# Side-chain substitutions in a minibinder against a putative quinol monooxygenase

The target was a putative quinol monooxygenase from Sphingomonadaceae.

Target sequence: MTNTLFGFAKIVPKSEHFTDAQDAILAIVEETRAEPGCIEFTVLADADQGHLFLFEEWQDEAALKEHHAKPYTKAVMDNYDNWLAEPLRFETMTKLM

Starting binder sequence: SLRESALLDAMWAGVMEAIKGYPPGDASTIKRAVVSMGREGAESDDPEAVAEKYLDEIRSKVKVSDEILERIRELVAEYVRKVRQ

The two are predicted to dock like this:
């Protein structure tokens, strides 16, 4: 039985920084998808609301922890204090069905 | 352990190379099956039967060549063999 870890992020940039946040996240997609244990990494946008969402699946918590430690991930997240209108919301969860 | 982590990383490097160019959804489906193959295989008295189960699952869900499926089988089997040592 597989017990993968799902991650969901809601990212709400200030309106003047929406494109900055979107472009920075999109720039790391290919590298992220190539990480050991990255099963899925999907970027979603609600452009009308100015929101970005990440839907992620990782082999386990260790894989997710390693992702957060990557220099390219840290570089994106280091900008969030300047770019976001509200704190990053990130939650891990398990698949029910 | 550092050894198990190295073995897992080697397996993933091979899997990612084998499925390079696949659509993201198909790649995710294959990777999910690989996780199950490795985990269940490492705990099974019959790792070959476990592998067949998940390779059949991949075949039923993804358009994938027998060559790629065989490569995945080899990569996961090597991981299972070494992690059990």
């Amino acid at each position: 039985m597989t017990n993968t870890l799902f991650g969901f992020a809601k990212i709400v940039p200030k309106s003047e920084h929406f494109t900055d946040a979107q472009d920075a996240i999109l720039a790391i997609v290919e590298e992220t998808r190539a990480e050991p244990g990255c099963i899925e990494f999907t970027v979603l946008a609600d452009a009308d609301q100015g929101h970005l969402f990440l839907f992620e699946e990782w082999q386990d918590e260790a894989a997710l922890k390693e992702h957060h430690a990557k220099p390219y991930t840290k570089a994106v997240m280091d900008n969030y204090d300047n770019w976001l209108a509200e704190p990053l919301r990130f939650e891990t969860m398990t698949k029910l069905m | 352990s550092l050894r198990e982590s190295a073995l897992l990383d080697a397996m993933w490097a091979g899997v990612m190379e084998a499925i390079k160019g696949y659509p993201p959804g198909d790649a995710s489906t294959i990777k999910r099956a690989v996780v199950s193959m490795g985990r269940e295989g490492a705990e099974s008295d019959d790792p070959e039967a476990v592998a067949e189960k998940y390779l059949d699952e991949i075949r039923s869900k993804v358009k994938v060549s027998d060559e790629i499926l065989e490569r995945i089988r080899e990569l996961v089997a090597e991981y299972v063999r070494k992690v059990r040592q």

All structures and binding outcomes here were computed, not measured.

## Trial 1. Trp12Phe/Ser28Leu/Tyr54Phe

Trp12Phe/Ser28Leu/Tyr54Phe ranked far below the starting design, which was retained. Binder Trp12, in helix 1, had rested against target Pro36 and hydrogen-bonded to Gln59, while Ser28, in helix 2, had bonded to the target's Ile39 backbone. Tyr54, in helix 3, had no consistent partner. The variant could not be placed reliably, perhaps because phenylalanine and leucine side chains cannot form those bonds.

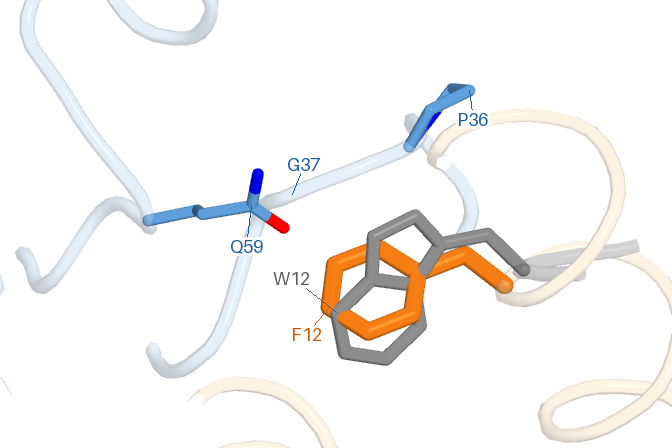
Trp12Phe overlaid on the earlier pose, with the old side chain gray, the new one orange, and target Pro36, Gly37 and Gln59 blue. In every panel, a dashed line is a polar contact in that particular model; the description keeps to bonds found in a majority of the models.

## Trial 2. Met16Asp/Arg32Tyr

Met16Asp/Arg32Tyr was predicted to impair binding severely and was discarded. Binder Met16, in helix 1, had only grazed target Arg33 and Ala34, but Arg32, in helix 2, had lain against target Ile39 and formed salt bridges with Glu40 and Glu57. No dependable complex emerged, plausibly because neutral tyrosine could not complement that acidic patch.

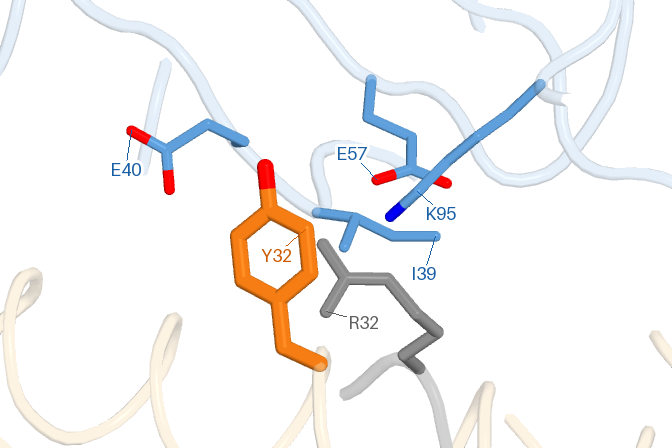
Arg32Tyr beside target Ile39, Glu40 and Glu57.

## Trial 3. Trp12Leu/Pro24Tyr

With Trp12Leu/Pro24Tyr the modelled interface improved greatly, giving the best design so far. Binder Leu12 gave up the indole's hydrogen bond but packed against target Pro36 and Gln59. In helix 2, Tyr24 kept proline's contact with target Arg33 and added a hydrogen bond to the Phe41 backbone.

Binder Ser5 also gained bonds to target Gln59 and Asp60. Against this, binder Asp9 approached the like-charged target Glu66, and binder Lys31 and Val35 lost contacts with target Arg33 and Thr2, respectively. Tyrosine's reach, a closer fit around the smaller leucine, or both may explain the gain.

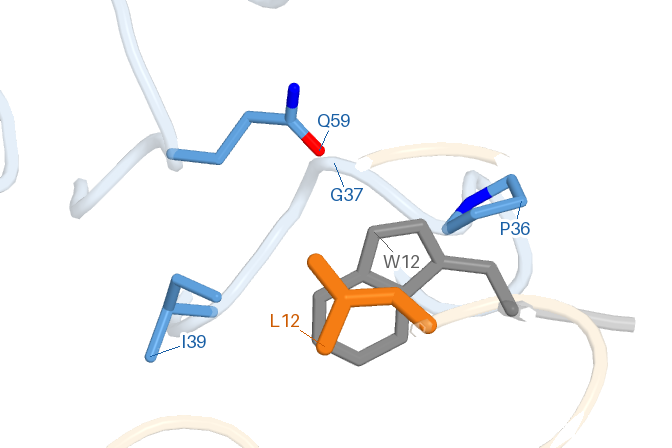
Trp12Leu beside target Pro36, Ile39 and Gln59.

## Trial 4. Leu8Phe/Tyr24Ile

Leu8Phe/Tyr24Ile was far inferior by the score and was dropped. Isoleucine lacks the hydroxyl with which binder Tyr24 could reach the target's Phe41 backbone, and phenylalanine may have crowded the spot where Leu8, in helix 1, met target Gln59. Without a trustworthy binding geometry, both explanations remained tentative.

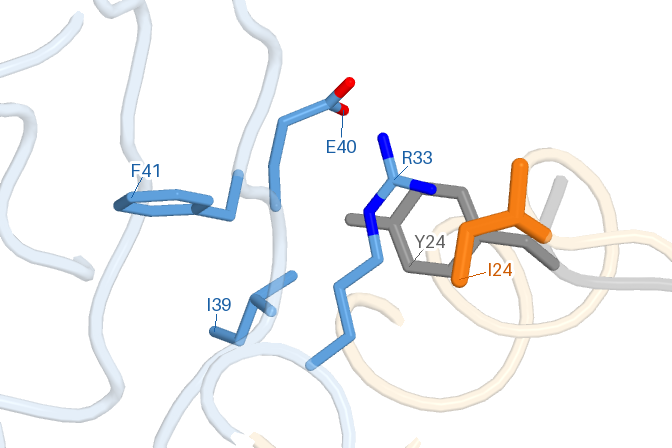
Tyr24Ile with target Arg33 and Phe41.

## Trial 5. Ser5Asn/Leu12Tyr/Ala13Ser

Ser5Asn/Leu12Tyr/Ala13Ser was expected to hurt binding badly and was not kept. Along helix 1, Ser5 had bonded to target Gln59 and Asp60, while Leu12 and Ala13 had touched the nonpolar ring of target Pro36. Larger, more polar side chains may have fitted poorly there, although the variant's placement was too uncertain to tell.

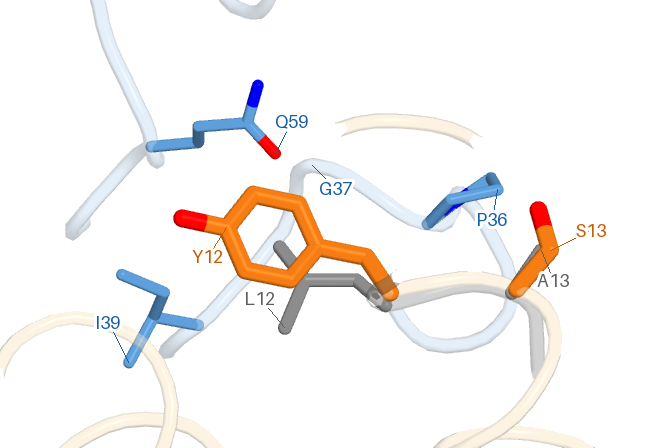
Leu12Tyr and Ala13Ser near target Pro36 and Gln59.

## Trial 6. Leu8Met/Met16Trp

Leu8Met/Met16Trp ranked higher and became the best design so far. Flexible Met8 preserved the packing against target Gln59. Binder Met16 had contacted target Ala34 and Pro36, whereas Trp16 lay against Arg33 and Ala34, where its broad ring may have covered more surface. Binder Tyr24 also gained a hydrogen bond to the target's Ile39 backbone. Neither substitution could be credited alone.

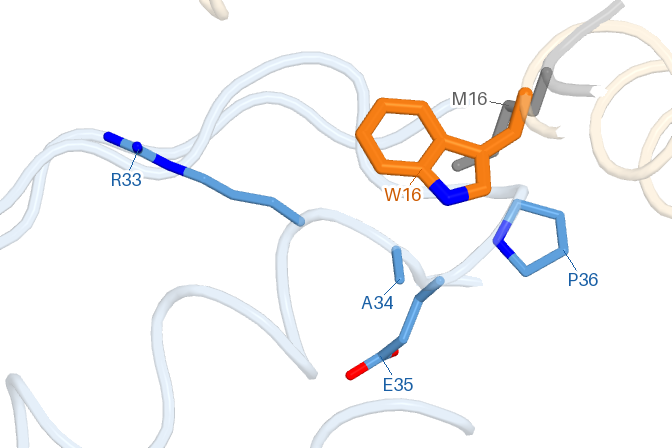
Met16Trp alongside target Arg33, Ala34 and Pro36.

## Trial 7. Tyr24Val/Ser36Asp

The modelled interface deteriorated sharply with Tyr24Val/Ser36Asp, which was rejected. Valine could not reproduce binder Tyr24's bonds to the target backbone at Ile39 and Phe41. Ser36, in helix 2, had merely brushed target Thr2, but aspartate added negative charge opposite a rather acidic surface. Either could explain why no clear binding mode appeared.

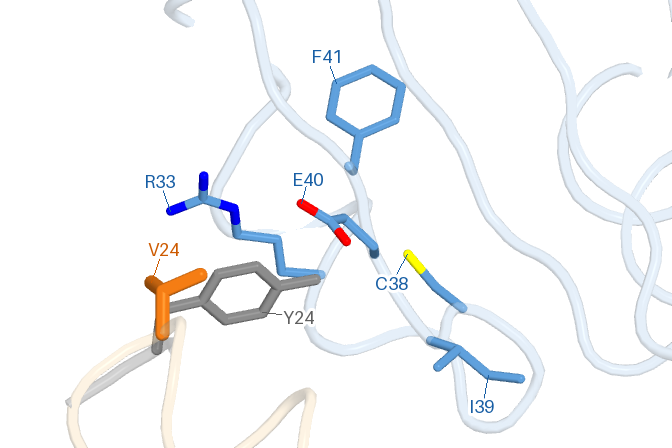
Tyr24Val overlaid on the earlier pose, with target Arg33, Ile39 and Phe41.

## Trial 8. Met8Tyr/Arg39Leu

Met8Tyr/Arg39Leu ranked much lower and was set aside. Binder Arg39, in helix 2, had packed against target Thr2 and bonded to the backbone of Asn3 and Gln59. Leucine offers no side-chain donors, and tyrosine put a rigid ring where binder Met8 had met target Gln59. The complex was too uncertain to show which mattered.

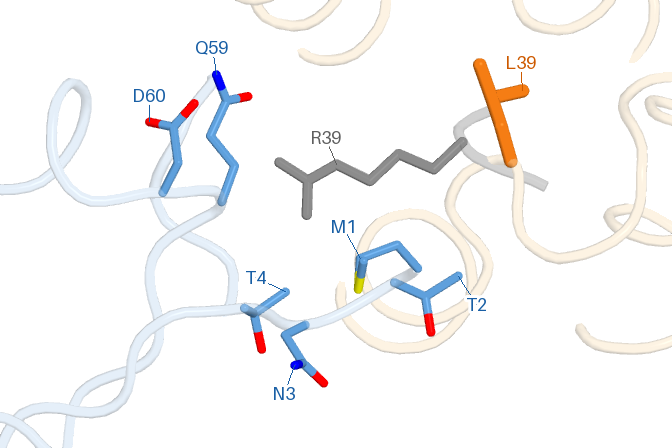
Arg39Leu overlaid on the earlier pose, with target Thr2, Asn3 and Gln59.

## Trial 9. Met8Ala/Tyr24Pro

Met8Ala/Tyr24Pro was predicted to impair binding and was not adopted. The short Ala8 scarcely reached target Gln59, and Pro24 still touched target Arg33 but lacked tyrosine's bonds to the backbone. Binder Ser5 lost its backbone bond to target Gln59, and Trp16 its packing against target Arg33, suggesting a looser fit along both helices.

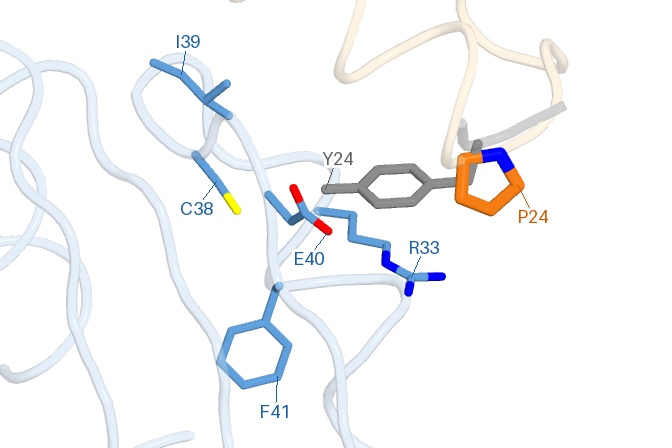
Tyr24Pro beside target Arg33, Ile39 and Phe41.

## Trial 10. Tyr24Trp/Ser36Thr/Glu40Gln

Tyr24Trp/Ser36Thr/Glu40Gln was superior by the score and was carried forward as the best design so far. Binder Trp24 traded tyrosine's bonds to the backbone for packing across target Arg33, Cys38, Ile39 and Glu40. Both it and binder Ser28 gained a hydrogen bond to target Glu40.

Further along helix 2, Thr36, like serine, hardly met target Thr2, while Gln40 packed against target Met1, where glutamate had made no stable contact. Broader aromatic packing and reduced negative charge may both have contributed.

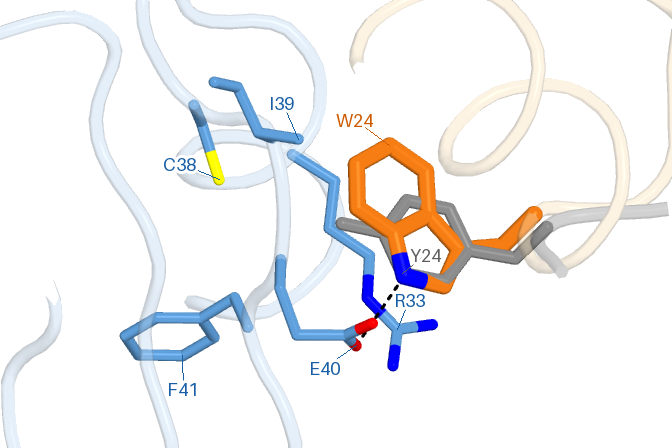
Tyr24Trp with target Arg33, Cys38, Ile39 and Glu40.

## Trial 11. Ser5Asn/Asp9Phe

Ser5Asn/Asp9Phe ranked far lower, leaving the best design so far unchanged. Phenylalanine removed the negative charge of Asp9, in helix 1, near target Glu66, yet no credible complex resulted. Its bulk may have interfered, or asparagine may have disturbed binder Ser5's bonds to target Gln59 and Asp60.

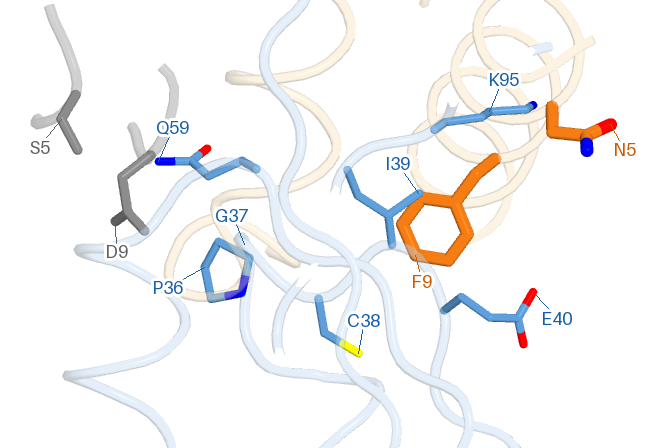
Asp9Phe and Ser5Asn overlaid on the earlier pose, with target Pro36, Gly37 and Gln59.

## Trial 12. Trp24Tyr/Arg39Val

Trp24Tyr/Arg39Val was expected to hurt binding greatly and was discarded. Tyr24 recovered its bonds to the target's Ile39 and Phe41 backbone but packed less widely, and neither it nor binder Ser28 bonded to target Glu40. Val39 touched target Asn3 instead of Thr2 and lost arginine's bond to the Gln59 backbone. Since tyrosine had served well earlier, losing arginine probably accounted for part of the fall.

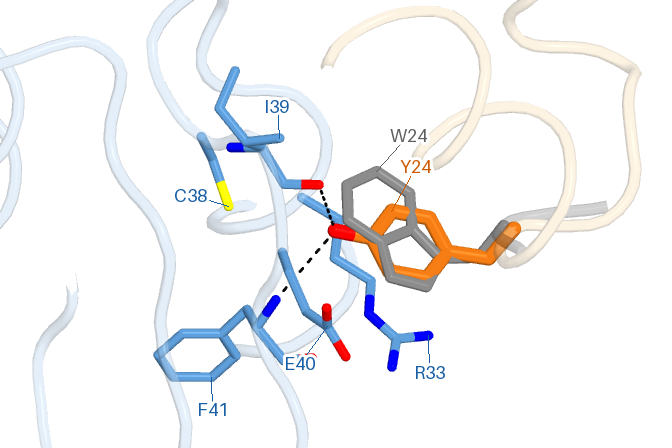
Trp24Tyr with target Arg33, Ile39, Glu40 and Phe41.

## Trial 13. Asp9Ser/Trp16Arg/Trp24Val

Asp9Ser/Trp16Arg/Trp24Val was inferior by the score and was not retained. Ser9 replaced a like-charge approach with hydrogen bonding to target Gln59, and Arg16 kept the packing against target Ala34 while bonding to its backbone. Val24, however, touched only target Arg33. Binder Ser28 lost its bond to target Glu40, and Lys31 those to target Glu35 and Pro36. These losses apparently outweighed the gains, which included new packing by binder Lys31 and Arg32.

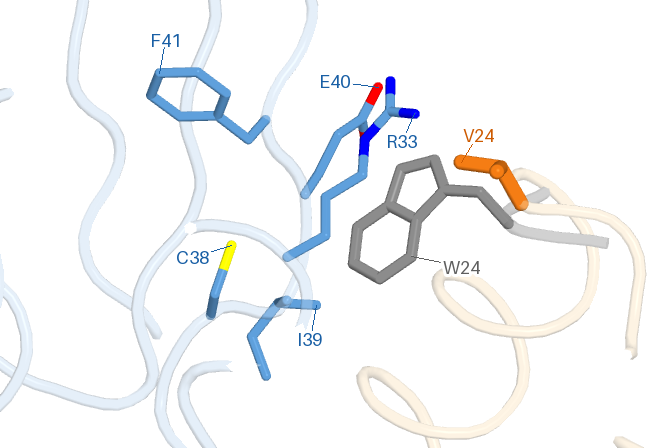
Trp24Val near target Arg33, Cys38, Ile39 and Glu40.

## Trial 14. Asp9Arg/Ser28Asn

With Asp9Arg/Ser28Asn the modelled interface deteriorated, and the pair was dropped. Reversing the charge at binder position 9 produced salt bridges with target Asp60 and Glu66. Asn28 still bonded to target Glu40 but not to the Ile39 backbone, and binder Trp24 lost its packing against target Cys38 and Ile39 and its bond to Glu40. The longer asparagine may have unsettled the indole one turn away, offsetting the new ion pairs.

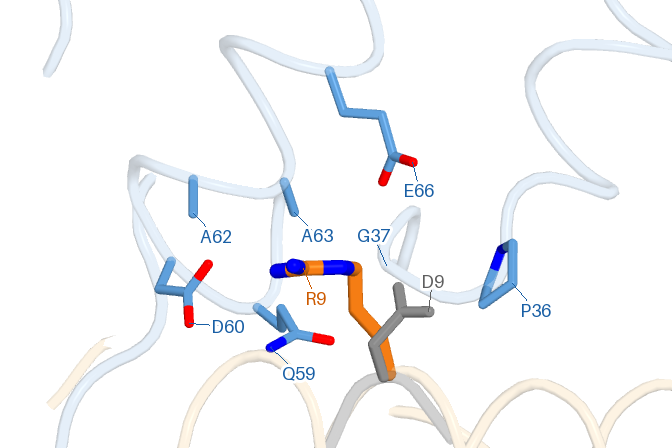
Asp9Arg beside target Gln59, Asp60 and Glu66.

## Trial 15. Asp9Tyr/Ser28Met/Arg39Gln

Asp9Tyr/Ser28Met/Arg39Gln was predicted to impair binding heavily and was rejected. It removed the charge near target Glu66, but also the binder hydroxyl that bonded to target Ile39 and Glu40 and the arginine that reached the Gln59 backbone. Those losses may explain why the variant found no convincing orientation.

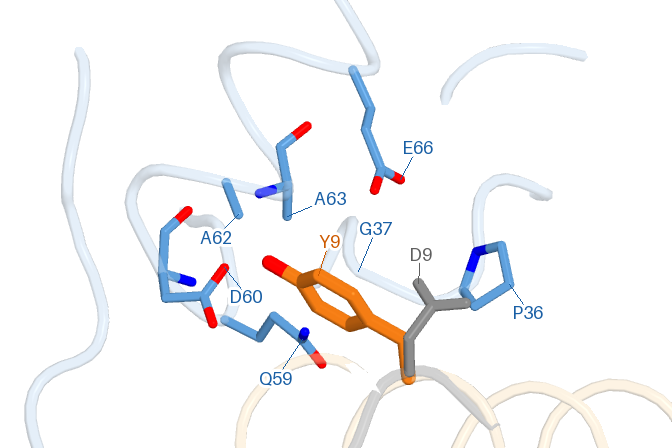
Asp9Tyr overlaid on the earlier pose, with target Gln59, Asp60 and Glu66.

## Trial 16. Arg39Ser/Gln40Met

Arg39Ser/Gln40Met ranked far lower and was set aside. Ser39 still touched target Thr2 but was presumably too short to bond to the Gln59 backbone, and Met40 lost glutamine's contact with target Met1. The binder shifted, and its Ser5, Trp24 and Ser28 lost interactions with target Gln59, Cys38 and Glu40, respectively.

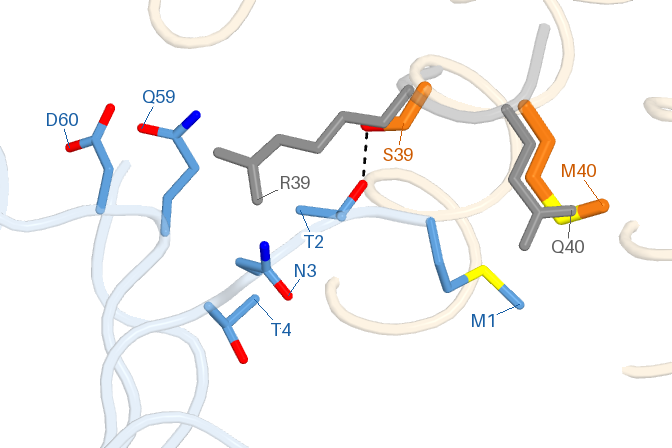
Arg39Ser and Gln40Met near target Met1, Thr2 and Gln59.

## Trial 17. Leu12Phe/Arg39Met

Leu12Phe/Arg39Met was far inferior by the score and was not kept. Methionine is long but cannot donate binder Arg39's hydrogen bond to the target's Gln59 backbone, and phenylalanine may have fitted less well than leucine against target Pro36 and Gln59. No reliable structure was available to check either idea.

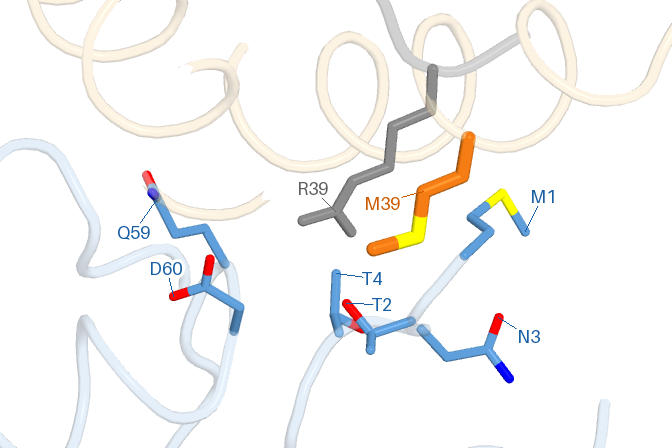
Arg39Met beside target Thr2, Asn3 and Gln59.

## What the target wanted from a binder

The best design overall came from trial 10 and ranked far above the start. It carried Leu8Met/Trp12Leu/Met16Trp/Pro24Trp/Ser36Thr/Glu40Gln, and its interface was predicted with confidence.

Final binder sequence: SLRESALMDAMLAGVWEAIKGYPWGDASTIKRAVVTMGRQGAESDDPEAVAEKYLDEIRSKVKVSDEILERIRELVAEYVRKVRQ

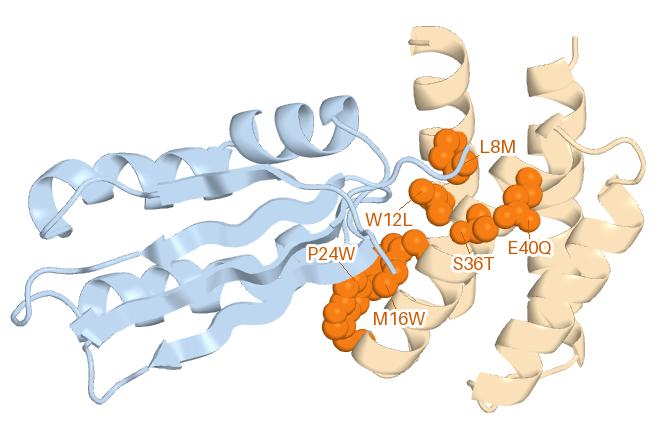
The final complex, with the target pale blue, the binder pale orange, and side chains that differ from the start as orange spheres.

Because substitutions always came together, individual preferences remained inferences. On binder helix 2, the predictions favored a large, hydrogen-bonding aromatic at position 24, especially tryptophan against target Arg33 and Cys38 to Glu40, with a small serine at 28. Binder Lys31 bonded to the backbone of the target's Glu35 to Cys38 loop, Arg32 paired with target Glu40 and Glu57, Arg39 reached the target's Gln59 backbone, and Gln40 met target Met1.

On helix 1, they favored Ser5 for bonding to target Gln59 and Asp60, aliphatic Met8, Leu12 and Ala13 for packing around target Gln59 and Pro36, and Trp16 over target Ala34.

They disfavored variants that replaced binder Ser5, Ser28, Arg32 or Arg39, put a nonaromatic residue at 24, or introduced aromatic rings at 8, 9 or 12. Relieving the like-charge contact at binder Asp9 never compensated for the accompanying changes, even when it created salt bridges.